# Binding the small subunit of nitrite reductase with a minibinder

The surface covered by the binder consisted mostly of loops, with a patch of strand beside them, on the small subunit of nitrite reductase (NADH) from Actinomycetes. The loops mixed small residues with hydrophobic side chains and an arginine. The binder, an 86-residue minibinder, met this surface with its third and fourth helices and the loop between them.

Target sequence: MTLLHDICVWTNACAYDHLLPGRGVGVLLDDGSQAALFRLDDGSLYAVGNVDPFSGAAVMSRGIVGDRAGRVTVQSPILKQAFSLEDGSCLDDPAVSVPVYAVRVTADGLVQVGRDFQERIA

Starting binder sequence: MSLIEVLKEAFKEGGGKRDRKTLEKIKQKVTEYLLSNGIDDPEFIEQVFYGVDVVLNGAVNPIDDEELIKDMYKVVKFLINRYKQQ

A model of the two together, with the target as the first chain:
Amino acid sequence: MTLLHDICVWTNACAYDHLLPGRGVGVLLDDGSQAALFRLDDGSLYAVGNVDPFSGAAVMSRGIVGDRAGRVTVQSPILKQAFSLEDGSCLDDPAVSVPVYAVRVTADGLVQVGRDFQERIA
Amino acid sequence: MSLIEVLKEAFKEGGGKRDRKTLEKIKQKVTEYLLSNGIDDPEFIEQVFYGVDVVLNGAVNPIDDEELIKDMYKVVKFLINRYKQQ
């Protein structure tokens, strides 16, 4: 039986100073999937899937960042469904979620978005 | 003319770029499509305008024109379907 080992695949997104607070940017990842990267007013960073699961279109980067009951959220720009930026769950429909991606900032101020990559360990 | 064909033609006729000129052409042609299909509600038409705007201006870079057009189609079709179910 081959053990699965999680590693993170990092994609360069942009300079941290180029992100506008409360705004999102779309990031094309190495496997063709899309992330929506957000900077909040307090400077924290979050990344979720860019595809709105209700419309099927990749529009979440244009969503509205907010807070609902102490949880940071993004609302889809299409029908305003809210998703937790922390775990990707839809606050309006518990059967629906978006993926969540890791985010980090390098020493040189470059924001990177990471997806989990499961590789079979020989 | 189907919705996907309307969007494809509008995108090309507007110049095929992610800019205001292309967006305005799309809005014009989508309005004609909606009216010809019996939808003349100005609040709904504005909702559709916002939907195509967020697709055109919020898409990742790079993106194929075909993928961009398909995303606009998905949003407009989704909105029309919900409107008709009211």

All complexes were modeled, and every binding outcome was predicted from them rather than measured. Each trial made one or more swaps in the running best, which at first was the starting design.

## Helix 3 and the target's loops

According to the structural model, V55->L in helix 3 greatly decreased binding to the target. The valine had only grazed target V59, whereas the leucine packed against it, and binder P62 gained a contact with target L28. The added contacts did not explain the loss, and the swap was dropped.

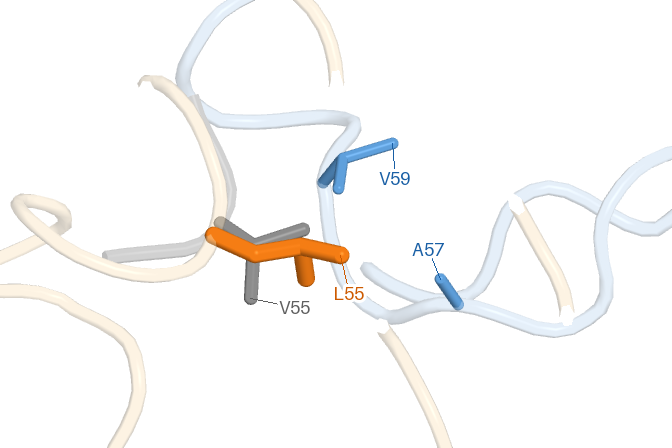
V55->L near target A57 and V59, with the old side chain in gray, the new one in orange and target residues in blue. Dashes in these pictures mark polar contacts in a single prediction; the discussion ignores those that don't recur across predictions.

G58->D seemed to diminish predicted affinity. The glycine in helix 3 had made a backbone hydrogen bond to target S61, and the aspartate bonded to both target N50 and S61. Binder P62 again reached target L28. Partly burying a charge may have cost more than the new bond repaid, and the glycine stayed.

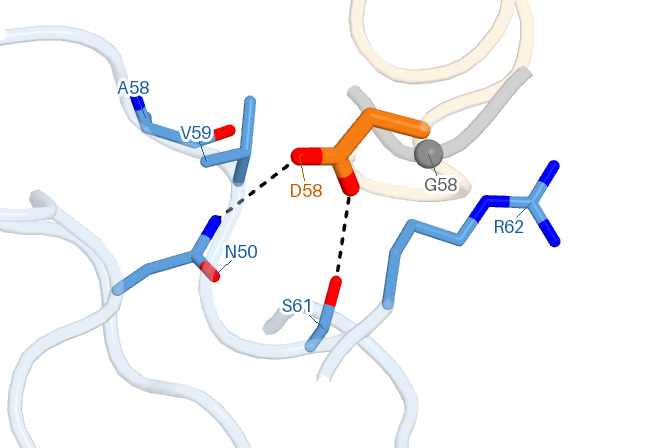
G58->D among target N50, V59, S61 and R62.

In terms of predicted binding, V54->W was a large step backward from the running best. The valine in helix 3 had rested against target V59, R62 and P77. Tryptophan kept those partners and added target I78, while binder V60 reached target V27 and L28. The ring was probably too bulky for the helix to sit comfortably.

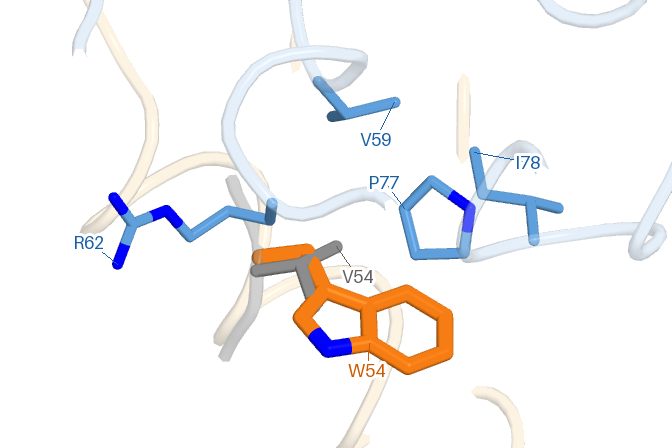
V54->W beside target V59, R62, P77 and I78.

With V54->L, the modeled hold of the binder on the target loosened sharply. Leucine also kept target V59, R62 and P77 and extended to I78. Since even this modest enlargement was costly, the site may have preferred the shape of valine, which branches close to the backbone. V54 was retained.

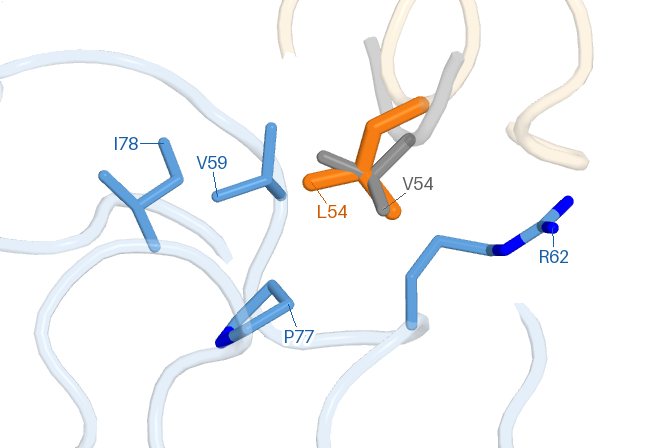
V54->L beside target V59, R62, P77 and I78.

## The paired faces of helices 3 and 4

Looked at Y50->F, V54->P, F78->I and L79->V together. Predicted call: greatly reduced binding. Binder Y50 and V54 had shared target P77, and binder F78 and L79 had shared target I78, but the variant could not be placed reliably. Proline may have disrupted helix 3, although the trial did not isolate any swap. None was kept.

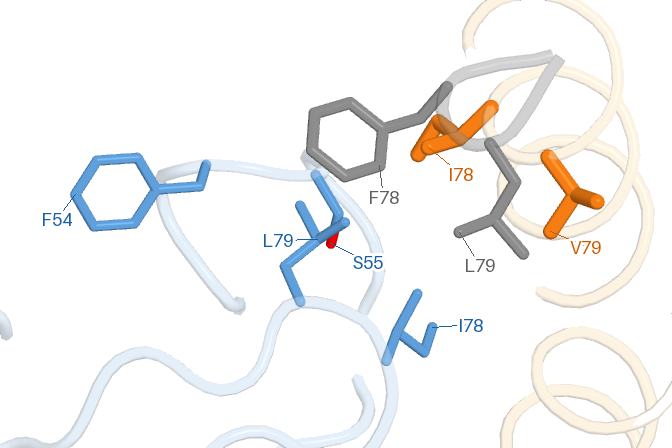
F78->I and L79->V, with target F54, S55, I78 and L79.

According to the structural model, G58->Q decreased binding. Glutamine lay against target R62 and hydrogen bonded to it, but the backbone bond to target S61 was gone. Taken with the aspartate result, this suggested that a sizable polar side chain fitted poorly where the helix approached the target so closely.

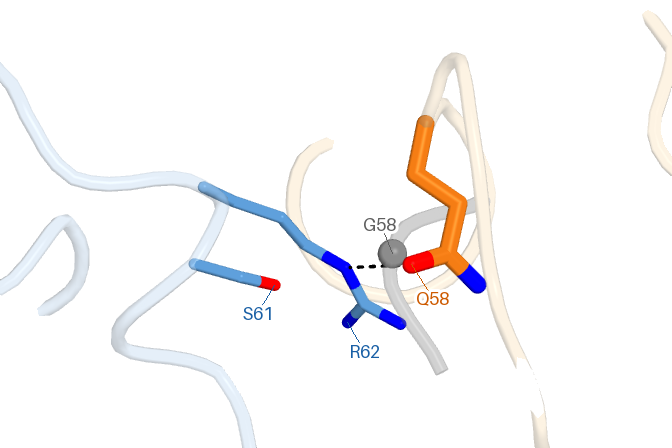
G58->Q next to target S61 and R62.

D71->W in helix 4 seemed to diminish predicted affinity severely. The aspartate had leaned on target A57, while the tryptophan variant yielded no dependable complex. A large aromatic ring may have found no room against this loop of small residues, and the swap was discarded.

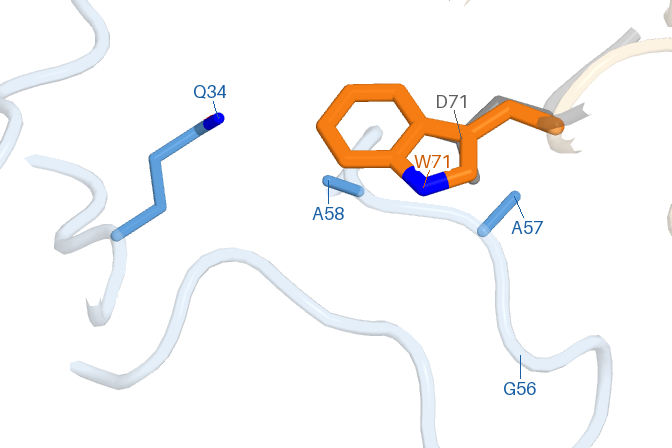
D71->W, with target Q34, G56, A57 and A58.

In terms of predicted binding, the combination of Y50->N, V55->A, V75->I and F78->W fell far behind the running best. Binder Y50 had covered target P77, V55 had brushed target V59, V75 had met target I78, and F78 had spanned target F54, S55, I78 and L79. The new arrangement was too uncertain to read, so the cause remained open.

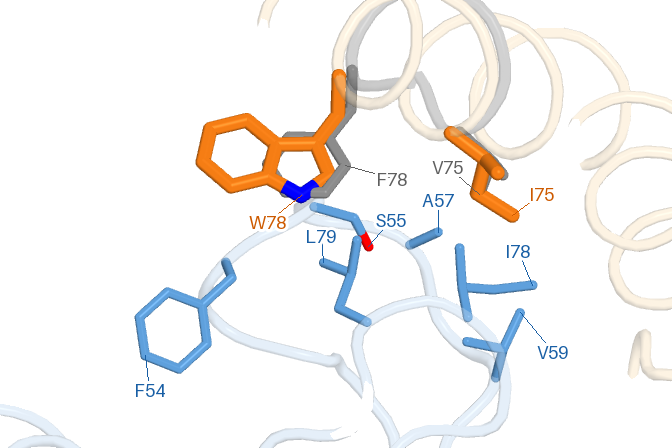
F78->W and V75->I, with target F54, S55, I78 and L79.

With K74->Q, the binder's computed hold loosened greatly. The lysine in helix 4 had lain along target G56 and A57, whereas glutamine only skimmed target S55 and G56. Lysine's long hydrocarbon stem, and perhaps its charge, appeared to suit this loop. The starting design remained the running best.

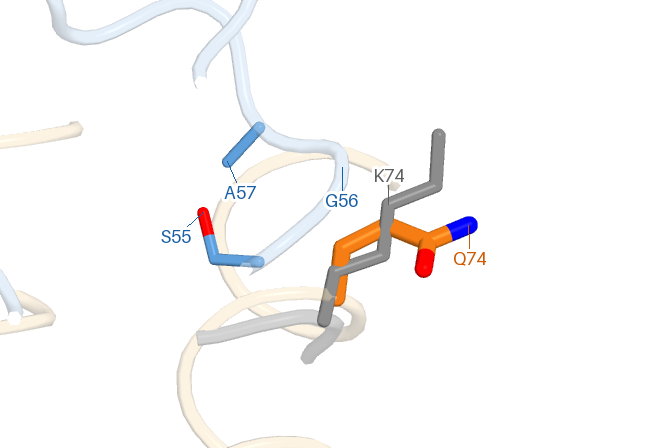
K74->Q alongside target S55, G56 and A57.

## The connecting loop and its flanking helices

Looked at N57->S, near the end of helix 3. Predicted call: enhanced binding. Asparagine had hardly reached target R62, but serine both packed against it and made a hydrogen bond. In the binder's loop, V60 gained target V27 and L28, and P62 gained target L28. The shorter side chain may have let this end of the binder settle closer. The design with S57 became the running best.

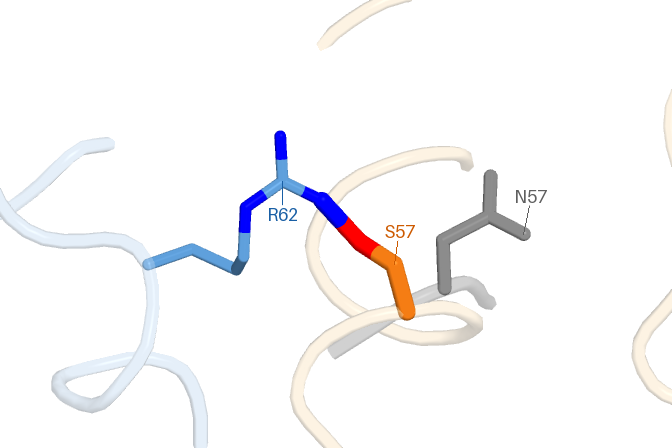
N57->S next to target R62.

According to the structural model, D71->Q greatly decreased binding. Packing against target A57 gave way to a hydrogen bond with the backbone of target A58. Elsewhere, binder V55 lost its packing against target V59, and binder V60 and P62 both came away from target L28. The longer side chain may have made its bond by shifting the binder. D71 stayed.

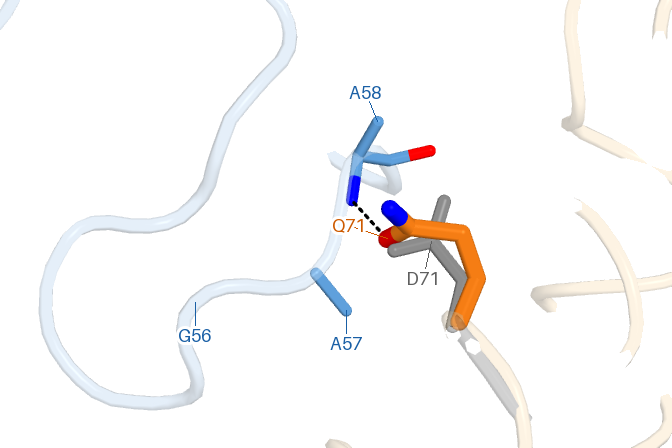
D71->Q near target G56, A57 and A58.

V60->P in the connecting loop seemed to enhance predicted affinity. Proline covered the same target strand residues as valine: G26, V27, L28 and Q34. Binder Y50 gained target I78, V75 gained target A57, and D71 traded target A57 for a hydrogen bond to target Q34, while binder V55 and P62 lost packing. Proline restricts the backbone and may have held the loop in a suitable shape. P60 was carried forward with S57.

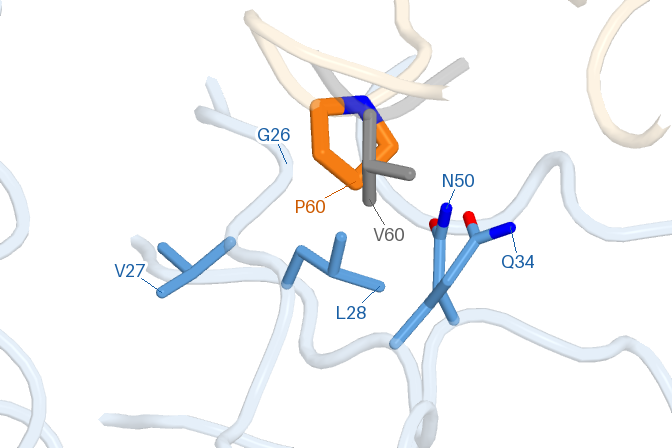
V60->P with target G26, V27, L28 and Q34.

## Helix 3 beside target V59

In terms of predicted binding, V55->L on this newer background was neither a gain nor a loss. Both side chains only brushed target A58 and V59, and binder Y50 lost its contact with target I78. The same swap had been very costly in the starting design, so its effect apparently depended on how the binder was seated. It was not adopted.

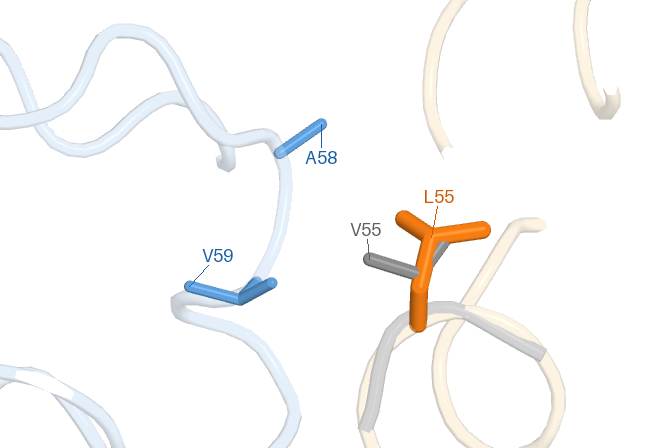
V55->L near target A58 and V59.

With V54->I, the modeled hold on the target was essentially unchanged. Isoleucine met target V59, R62 and P77 as valine had, though binder Y50 slipped off target P77. Unlike leucine, isoleucine shares valine's branch at the beta carbon, which may explain the tolerance, although the background had also changed. The running best kept valine.

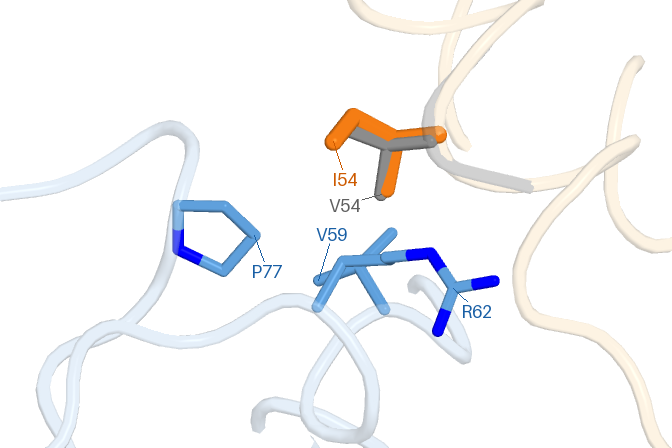
V54->I beside target V59, R62 and P77.

## Across the target's strands and loops

Looked at V55->A, A59->V, I63->M and K74->Y together. Predicted call: greatly reduced binding. Binder positions 55 and 59 remained marginal, and M63 lost the light touch of I63 on target Q34. Tyrosine covered target G56 and A57, where the lysine in this background had only grazed G56.

Binder V54, G58 and D71 picked up contacts with target I78, N50 and A58, respectively. However, binder Y50, D71 and V75 gave up the ones gained with P60. The loss could not be assigned to one swap, and all were dropped.

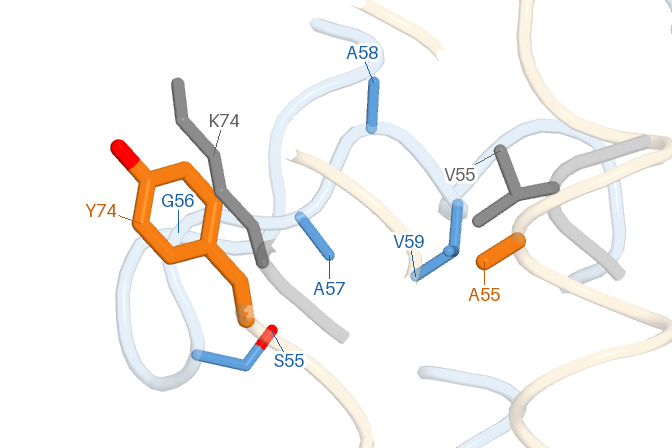
K74->Y and V55->A, with target S55, G56, A57, A58 and V59.

According to the structural model, Q28->E, E43->D, G58->A and F78->V together increased binding. Binder positions 28 and 43, in helices 2 and 3, made no lasting target contact before or after. Binder A58 kept the backbone bond to target S61, added one to target N50, and nestled against target V59 and R62. Binder V78 retained target S55 and L79 but not I78.

Binder V54, S57 and I63 gained packing against target I78, R62 and L28, respectively, while binder Y50 left target P77 and I78 and binder D71 lost its bond to target Q34. Alanine's methyl group plausibly filled a space unsuited to aspartate or glutamine, but it was never tested alone. All four swaps entered the running best.

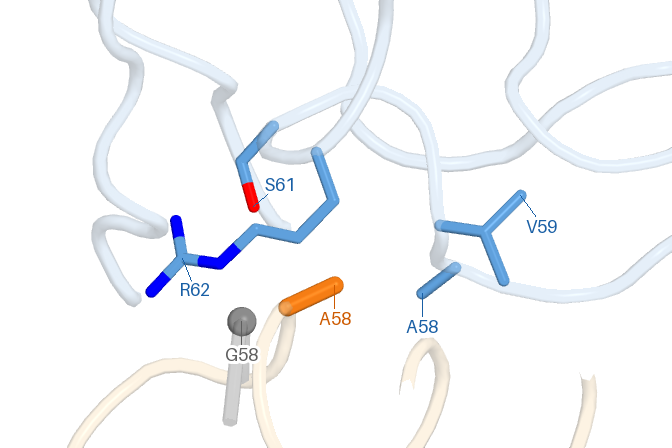
G58->A among target A58, V59, S61 and R62.

P60->H, I63->L, K74->Q and R82->L together seemed to diminish predicted affinity sharply. Histidine kept target G26 and V27 but lost L28 and Q34, and binder L63 also left target L28. Glutamine still met target G56, but lacked the lysine's hydrogen bond to that backbone and its packing against target A57. Binder L82 scarcely reached target L79, and binder D71 lost packing against target A58. Contact thinned at every swapped position, so the cost may have been shared. The set was discarded.

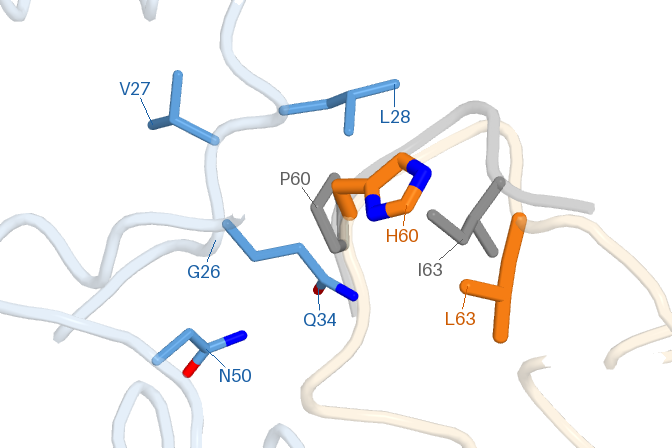
P60->H and I63->L, with target G26, V27, L28 and Q34.

In terms of predicted binding, the combination of S57->T, A59->S, P60->S and V78->I was a step backward from the running best. Threonine hydrogen bonded to target R62 without packing against it. Binder S60 bonded to the backbone of target L28 but lost target Q34, binder S59 stayed peripheral, and binder I78 kept valine's partners. Binder I63, D71 and K74 each lost some packing. A more flexible loop may have contributed, though no swap was isolated, and none was kept.

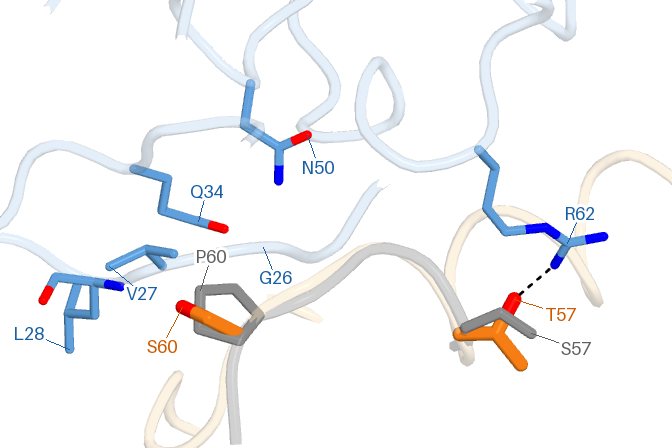
P60->S and S57->T, with target G26, V27, L28, Q34 and R62.

## The whole interface

The best design overall carried Q28->E, E43->D, N57->S, G58->A, V60->P and F78->V. It was predicted to bind far better than the starting design, and its interface was modeled with confidence.

Final binder sequence: MSLIEVLKEAFKEGGGKRDRKTLEKIKEKVTEYLLSNGIDDPDFIEQVFYGVDVVLSAAPNPIDDEELIKDMYKVVKVLINRYKQQ

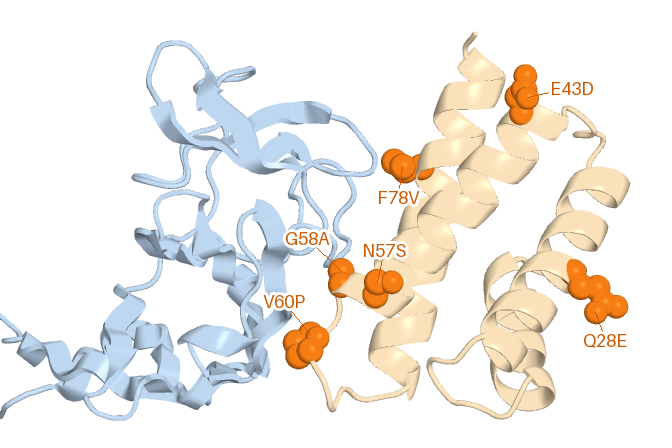
The final complex, with the target in pale blue, the binder in pale orange and the side chains that differ from the start as orange spheres.

On helix 3, the predictions favored compact side chains: a beta-branched valine or isoleucine at binder position 54 against target V59 and P77, and serine at 57 against target R62. At binder position 58, they favored a small residue whose backbone could bond to target S61, with alanine supported only as part of a group. In the loop, they favored proline at 60 over the target's strands, with binder I63 alongside on target L28.

On helix 4, they favored keeping D71 and K74 against the target's G56 to A58 stretch. Binder V75, V78, L79 and R82 supplied packing around target I78 and L79, although none of these positions was tested alone.

The predictions argued against leucine or tryptophan at binder position 54, aspartate or glutamine at 58, larger residues at 71, and glutamine at 74. Extra contacts and hydrogen bonds often accompanied weaker predicted binding, so a close fit across both helices and the loop appeared to matter more than any one added interaction.